Fitting a nanobody to a helical face of an Arm DNA-binding domain

The site on this Arm DNA-binding domain-containing protein from Bacteroidota posed a mixed chemical problem. Its helices set greasy side chains beside lysines and arginines, so a nanobody had to cover nonpolar surface while accommodating charge. All structures and binding effects described here came from model predictions, not from experiments.

Target sequence: MLEKSFGLLYYLKQTKNQKNENRYIYLRITVDGERREISTKRQWISDQWNAQLGRTTGISEEAKELHSYLDLVSVKVYRAKTKLLEDNKPVTAENIKDVLIGKDEKKFHHGSISTS

Starting nanobody: DVQLVESGGGSVQAGGSLRLSCAASGRTSSIEIMAWFRQAPGKEREFVVAIDLSDGFTSYADSVKGRFTISVDNAKDTVYLQMNSLKPEDTAVYYCAALALNEETGSFEAYWGLGTQVTVSS

A model of the two together, with the target as the first chain:
């Protein structure tokens, strides 16, 4: 059995008219070169961000809470990946994102979501 | 808001067992993941185990797999961590965590307990 390439990266994405170095943190999901992104809706100041690690450089309580928050989001992503495997569905970045977002879309739109 | 209260920590000899509890209160219906993290002296806080409350799926760190078991009380917003075959390297403050979905903003929010000390003597 071959293991698919799978990666997660948290990175800072500029908003339009970024003026104060705060940037939104996005999650990038990569599967076999296919990429999808999801907003964490959290912000961090750019000069305190390690882009290689996808983490803050800080040791404050706020930084520690952010890191643990990102870890919990990662758990949810890994659960989405495993759910696709259990359901014999393709593990793609889009499918993982759809599982994560589909719970919100399903509730918001009263139900019908594409079967996979 | 969600509040988390841990209990069950203590001291044991290597090879012993402990059971940690984490009771959640407040807006608990929004919680999707309950988890345990731990932090040993001089180390970063690390993931131990999580359970997805929607379907019971569990994910364990490799270092505890086969020795630790997470479970949920069906009637309560309480999760448990059964820790067996404890080793001195399991010595840490154990933190309960919850990940909740804020459906109005579409973002996840994390909540933390204050932690409970586990000490494993050789």
């Amino acid at each position: 059995m071959l293991e698919k390439s799978f990666g997660l990266l948290y990175y800072l994405k500029q908003t339009k008219n970024q003026k104060n170095e705060n940037r939104y943190i996005y999650l990038r999901i990569t599967v076999d070169g296919e990429r999808r992104e999801i907003s964490t809706k959290r912000q961090w100041i750019s000069d305190q961000w390690n882009a290689q690690l996808g983490r803050t450089t800080g040791i404050s309580e706020e930084a520690k809470e952010l890191h643990s928050y990102l870890d919990l989001v990662s758990v949810k992503v890994y659960r989405a990946k495993t759910k696709l495997l259990e359901d014999n569905k393709p593990v793609t970045a889009e499918n993982i994102k759809d599982v994560l977002i589909g719970k919100d879309e399903k509730k918001f739109h009263h139900g019908s979501i594409s079967t996979s | 808001d969600v509040q988390l209260v841990e209990s069950g920590g203590g001291s044991v000899q290597a090879g012993g067992s402990l059971r940690l509890s984490c009771a959640a209160s407040g807006r608990t219906s929004s919680i999707e993941i309950m988890a345990w993290f731990r932090q040993a002296p001089g180390k970063e806080r690390e993931f131990v185990v999580a359970i997805d409350l929607s379907d019971g799926f569990t994910s364990y760190a490799d270092s505890v797999k086969g020795r630790f078991t997470i479970s949920v009380d069906n009637a309560k917003d309480t999760v448990y961590l059964q820790m067996n075959s404890l080793k001195p390297e399991d010595t840490a403050v154990y933190y309960c965590a919850a990940l909740a979905l804020n459906e109005e903003t579409g973002s996840f929010e994390a909540y933390w307990g204050l932690g409970t000390q586990v000490t494993v003597s050789s």

Numbering runs sequentially along each chain, without an antibody scheme. Every change was made in the nanobody, on the best design so far, called the parent sequence.

The first design, with isoleucine in place of Gly106 in CDR3, was predicted to bind far more strongly. Glycine had only grazed the target's Lys41, whereas isoleucine lay against the target's Ile101. Covering that nonpolar side chain probably outweighed the contacts lost elsewhere, including a hydrogen bond to the target's Lys41 backbone or side chain. This became the parent sequence.

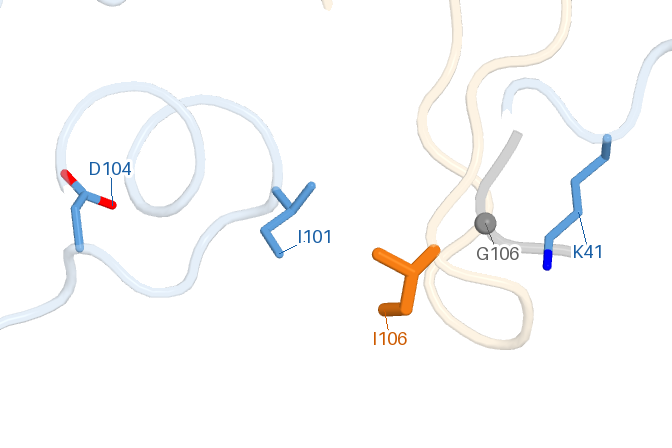
Isoleucine in place of Gly106 near target Lys41, Ile101 and Asp104, with the old side chain gray, the new one orange and target residues blue. Dashes in these pictures mark polar contacts in a single prediction; the text counts only contacts that most of the models share.

Leucine in place of Phe57, aspartate in place of Leu99 and isoleucine in place of Thr105 were together predicted to weaken binding. Leu57 touched more of the target helix and Ile105 found no steady partner. Asp99 formed a salt bridge with target Lys76 but gave up nonpolar contact with Tyr69, Leu72 and Val73, possibly a poor trade. The nanobody shifted, and its Asp52 lost its own bridge to Lys76.

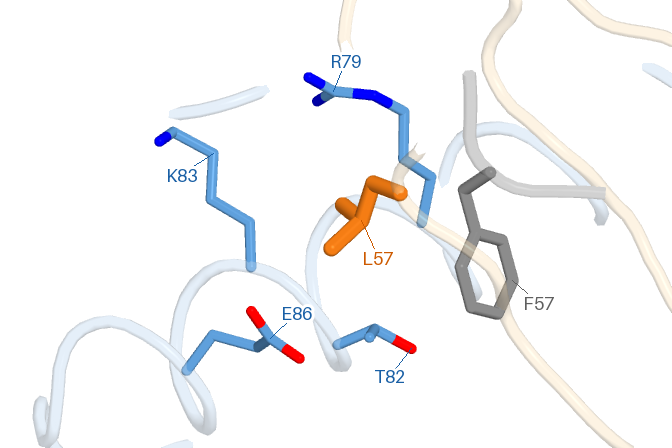
Leucine in place of Phe57, with target Arg79, Thr82, Lys83 and Glu86.

With threonine in place of Ser29, phenylalanine in place of Glu32 and aspartate in place of Ser54, predicted binding was much weaker. No reliable binding arrangement emerged. The serines had made little contact, but Glu32 in CDR1 had paired with target Lys76, which phenylalanine could not do.

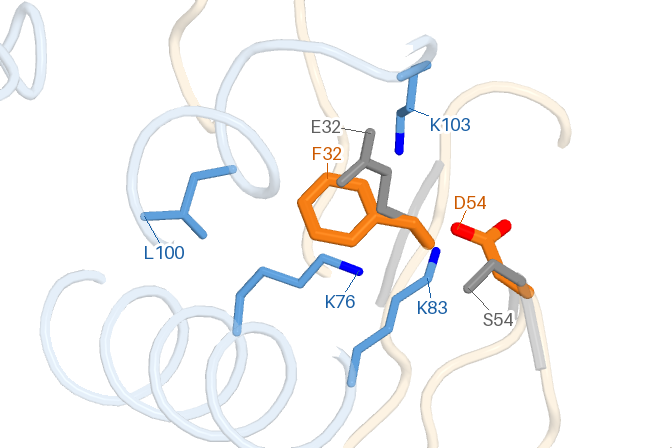
Phenylalanine in place of Glu32 and aspartate in place of Ser54, with target Lys76, Lys83, Leu100 and Lys103.

The calculation strongly disfavored aspartate in place of Glu32, lysine in place of Leu101 and serine in place of Thr105. Asp32 kept the salt bridge to target Lys76, and Ser105 remained marginal. Leu101 had rested on the target's Ile101, a nonpolar partner ill suited to lysine, and that contact vanished as the nanobody shifted.

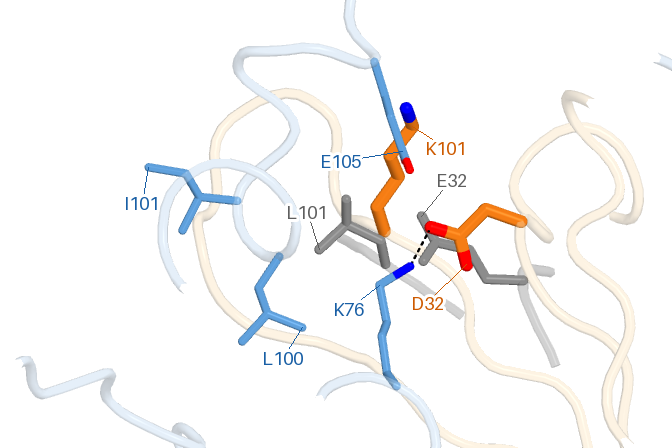
Aspartate in place of Glu32 and lysine in place of Leu101, with target Lys76, Leu100, Ile101 and Glu105.

Proline in place of Ser54, with leucine in place of both Phe57 and Phe108, was expected to give a far weaker binder. Pro54 made little contact, and Leu57 still reached target Arg79. Leu108 kept the backbone hydrogen bond to target Tyr69 but lost the ring's contacts with Tyr69, Lys76 and Leu100, one plausible cost.

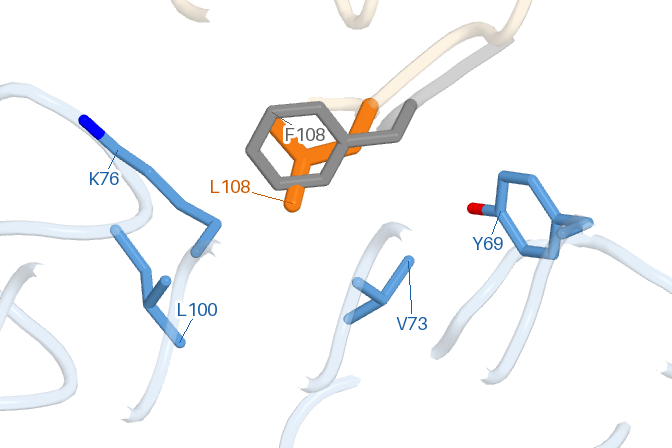
Leucine in place of Phe108, with target Tyr69, Val73, Lys76 and Leu100.

Valine in place of Ile33 and leucine in place of Ala110 left predicted binding about the same. Val33 still touched target Lys76, while Leu110 added Ser68 to alanine's contact with Tyr69. The nanobody shifted, gaining CDR2 contacts with Arg79 but losing others in CDR3, which may have balanced out. The parent sequence stayed.

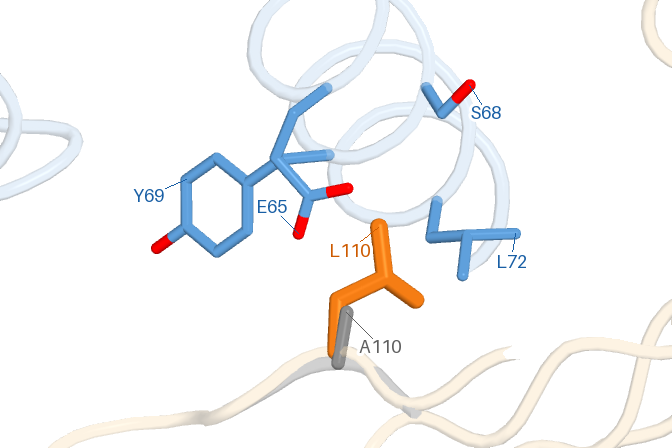
Leucine in place of Ala110, with target Glu65, Ser68, Tyr69 and Leu72 and the old binder laid onto the new pose.

Proline in place of Leu99 was predicted to be very harmful, and the model could not place the nanobody reliably. Leucine had covered target Tyr69, Leu72 and Val73. Proline is shorter and restricts the backbone, which CDR3 may not have tolerated with the neighbors it then had.

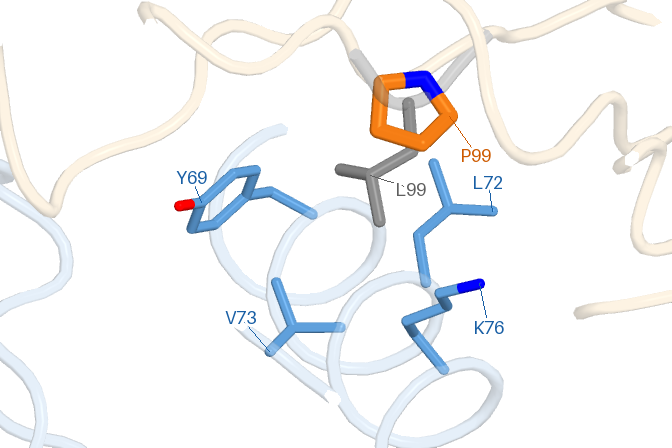
Proline in place of Leu99, laid onto the earlier pose, with target Tyr69, Leu72, Val73 and Lys76.

Lysine in place of Ala50 in CDR2 was predicted to weaken binding sharply, leaving the docking uncertain. Alanine had sat against target Val75, where a long, charged side chain probably lacked both room and a partner.

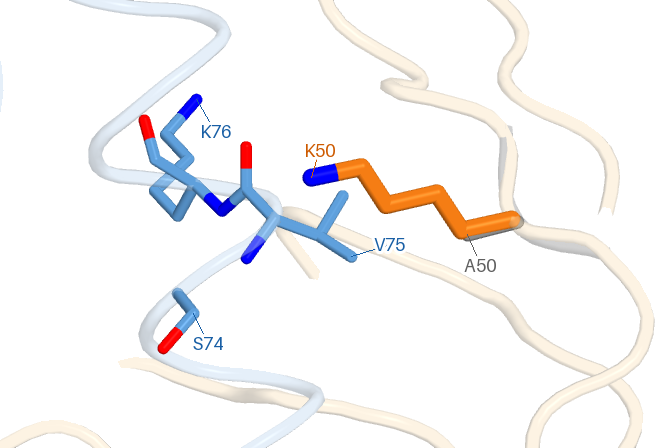
Lysine in place of Ala50, laid onto the earlier pose, with target Ser74, Val75 and Lys76.

Predicted binding was far weaker with glycine in place of both Ser54 and Leu99, and no dependable complex formed in the model. Ser54 had only brushed the target, but Gly99 left no side chain to cover target Leu72 and its neighbors. Both glycines may also have loosened their loops.

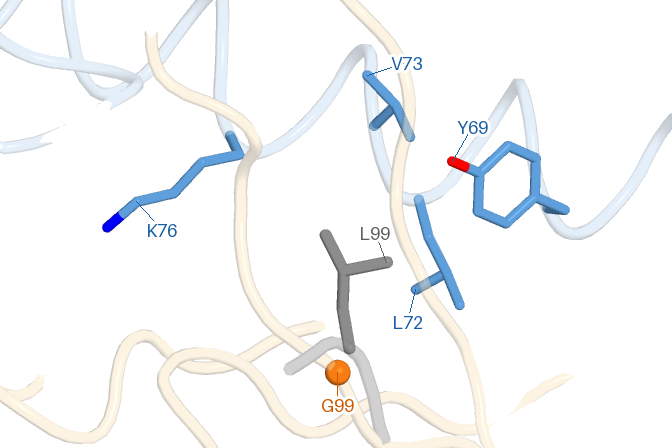
Glycine in place of Leu99, laid onto the earlier pose, with target Tyr69, Leu72, Val73 and Lys76.

Phenylalanine in place of Ala35, tryptophan in place of Thr105 and tyrosine in place of Phe108 were heavily disfavored by the calculation. Ala35 had been just within reach of target Leu72, Thr105 had skimmed Lys41, and Phe108 had fitted among Tyr69, Lys76 and Leu100. The added bulk may have crowded the interface, but without a credible pose the cause remained unclear.

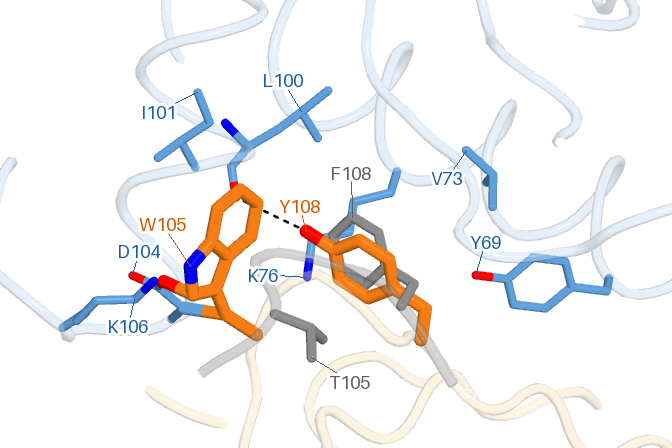
Tyrosine in place of Phe108 and tryptophan in place of Thr105, with target Tyr69, Val73, Lys76, Leu100, Ile101, Asp104 and Lys106.

A design with asparagine in place of Glu32, valine in place of Ile33 and leucine in place of Asp52 was expected to be a much weaker binder. Val33 still touched target Lys76 and Leu52 touched Arg79, but the salt bridges from positions 32 and 52 to Lys76 were gone. The nanobody shifted, and new CDR1 contacts with the target's Phe108 apparently did not compensate.

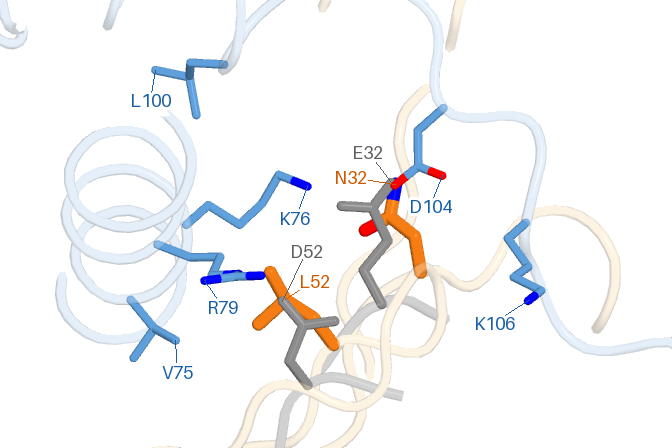
Asparagine in place of Glu32 and leucine in place of Asp52, with target Val75, Lys76, Arg79, Leu100, Asp104 and Lys106.

Glutamate in place of Asp52 and tryptophan in place of Phe57 were predicted to strengthen binding. The longer acid kept the salt bridge to target Lys76, while the broader ring retained Arg79 and also reached Val75. Covering more surface without surrendering charge probably helped. Both CDR2 changes entered the parent sequence.

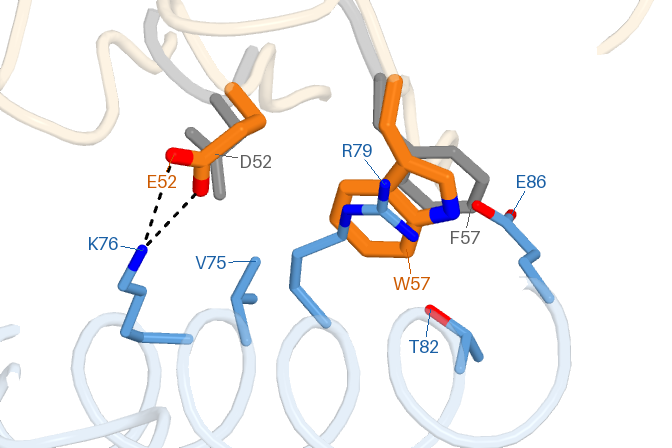
Tryptophan in place of Phe57 and glutamate in place of Asp52, with target Val75, Lys76, Arg79, Thr82 and Glu86.

With proline in place of Asp55, predicted binding fell steeply. Aspartate had formed a salt bridge with target Arg79, which proline hardly reached. The nanobody's Glu52 picked up that arginine, yet losing an acid, stiffening the loop, or both seemed to cost more.

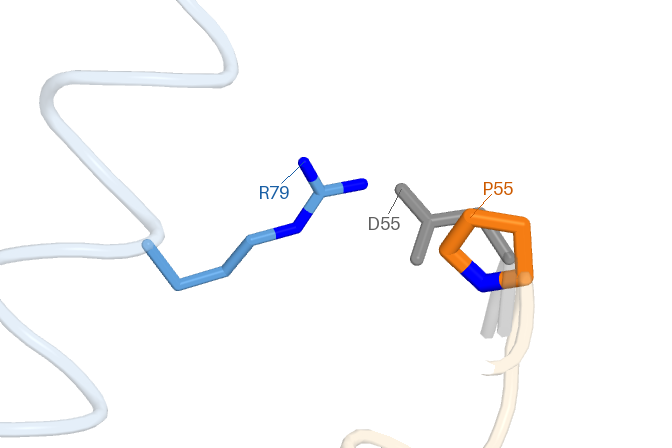
Proline in place of Asp55, with target Arg79.

Phenylalanine in place of both Trp57 and Ala110 was predicted to be very harmful. Phe57 kept target Arg79 but lost Val75. Phe110 spread beyond Tyr69 to Ser68 and Leu72, although the accompanying shift of the nanobody suggested that the ring did not fit easily.

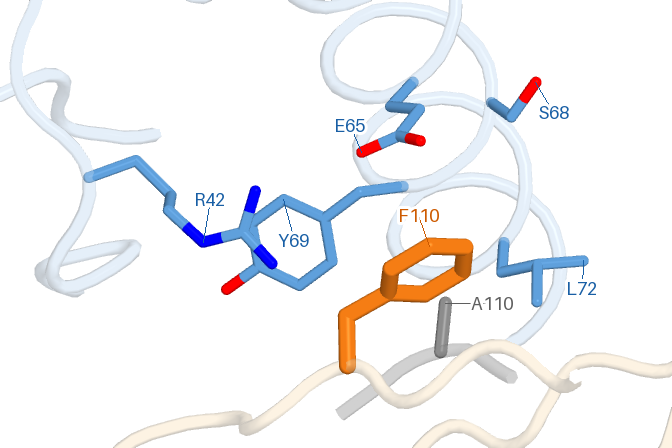
Phenylalanine in place of Ala110, with target Arg42, Glu65, Ser68, Tyr69 and Leu72.

The calculation disfavored glutamine in place of both Asp55 and Ser107, combined with leucine in place of Ala110. Gln55 reduced the salt bridge with target Arg79 to a hydrogen bond, Gln107 made less contact with Lys41, and Leu110 again added Ser68. As the nanobody shifted, its Glu52 left Lys76 for Arg79. Leu110 had been tolerated in an earlier pairing, so the glutamines seemed likelier causes.

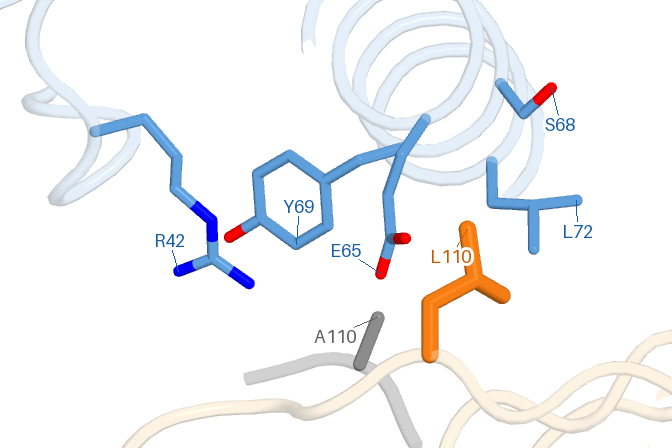
Leucine in place of Ala110, with target Arg42, Glu65, Ser68, Tyr69 and Leu72.

Proline in place of Leu99, tryptophan in place of Leu101 and isoleucine in place of Phe108 made predicted binding stronger. Leu101 had by then only brushed the target's Ile101, whereas tryptophan lay against it and hydrogen-bonded to its backbone. Pro99 kept target Leu72 and Lys76 but lost Val73. Ile108 lost Leu100 but retained Val73, Lys76 and the backbone hydrogen bond to Tyr69. The nanobody shifted, bringing its framework Glu44 to target Lys64 and His67 and parting its Ile106 from Ile101. Proline alone had been disfavored in an earlier parent sequence, so its effect apparently depended on its surroundings. All three changes were kept.

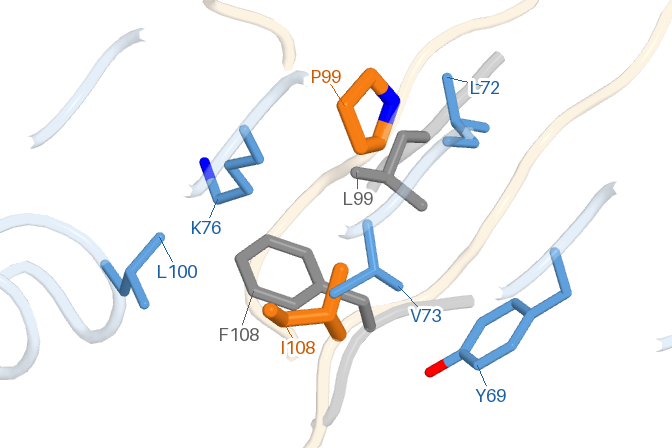
Isoleucine in place of Phe108 and proline in place of Leu99, with target Tyr69, Leu72, Val73, Lys76 and Leu100.

That design was the best overall, with a confidently modelled interface and far stronger predicted binding than the start. It carried Glu52, Trp57, Pro99, Trp101, Ile106 and Ile108.

Final nanobody: DVQLVESGGGSVQAGGSLRLSCAASGRTSSIEIMAWFRQAPGKEREFVVAIELSDGWTSYADSVKGRFTISVDNAKDTVYLQMNSLKPEDTAVYYCAAPAWNEETISIEAYWGLGTQVTVSS

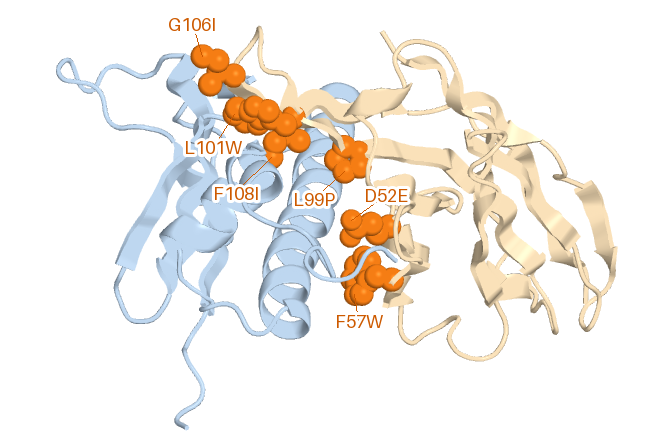
The final complex, with the target pale blue, the nanobody pale orange and side chains that differ from the start as orange spheres.

For this target, the predictions favored nonpolar cover for Leu72, Val73 and Val75, supplied by the nanobody's Phe37, Phe47, Pro99 and Ile108, with a backbone hydrogen bond from position 108 to Tyr69. They favored a large hydrophobic CDR3 side chain against the target's Ile101, first from position 106 and later from 101. In CDR2 they favored acids at 52 and 55, which ended up facing target Arg79 and, for Glu52, Lys83, alongside tryptophan at 57 against Tyr78 and Arg79. They disfavored lysine at 50 and designs that removed those acids, put charge at 99 or 101, left glycine at 99, or added a ring at 35 or 110. Most of these changes came in combinations, so their individual effects remained uncertain.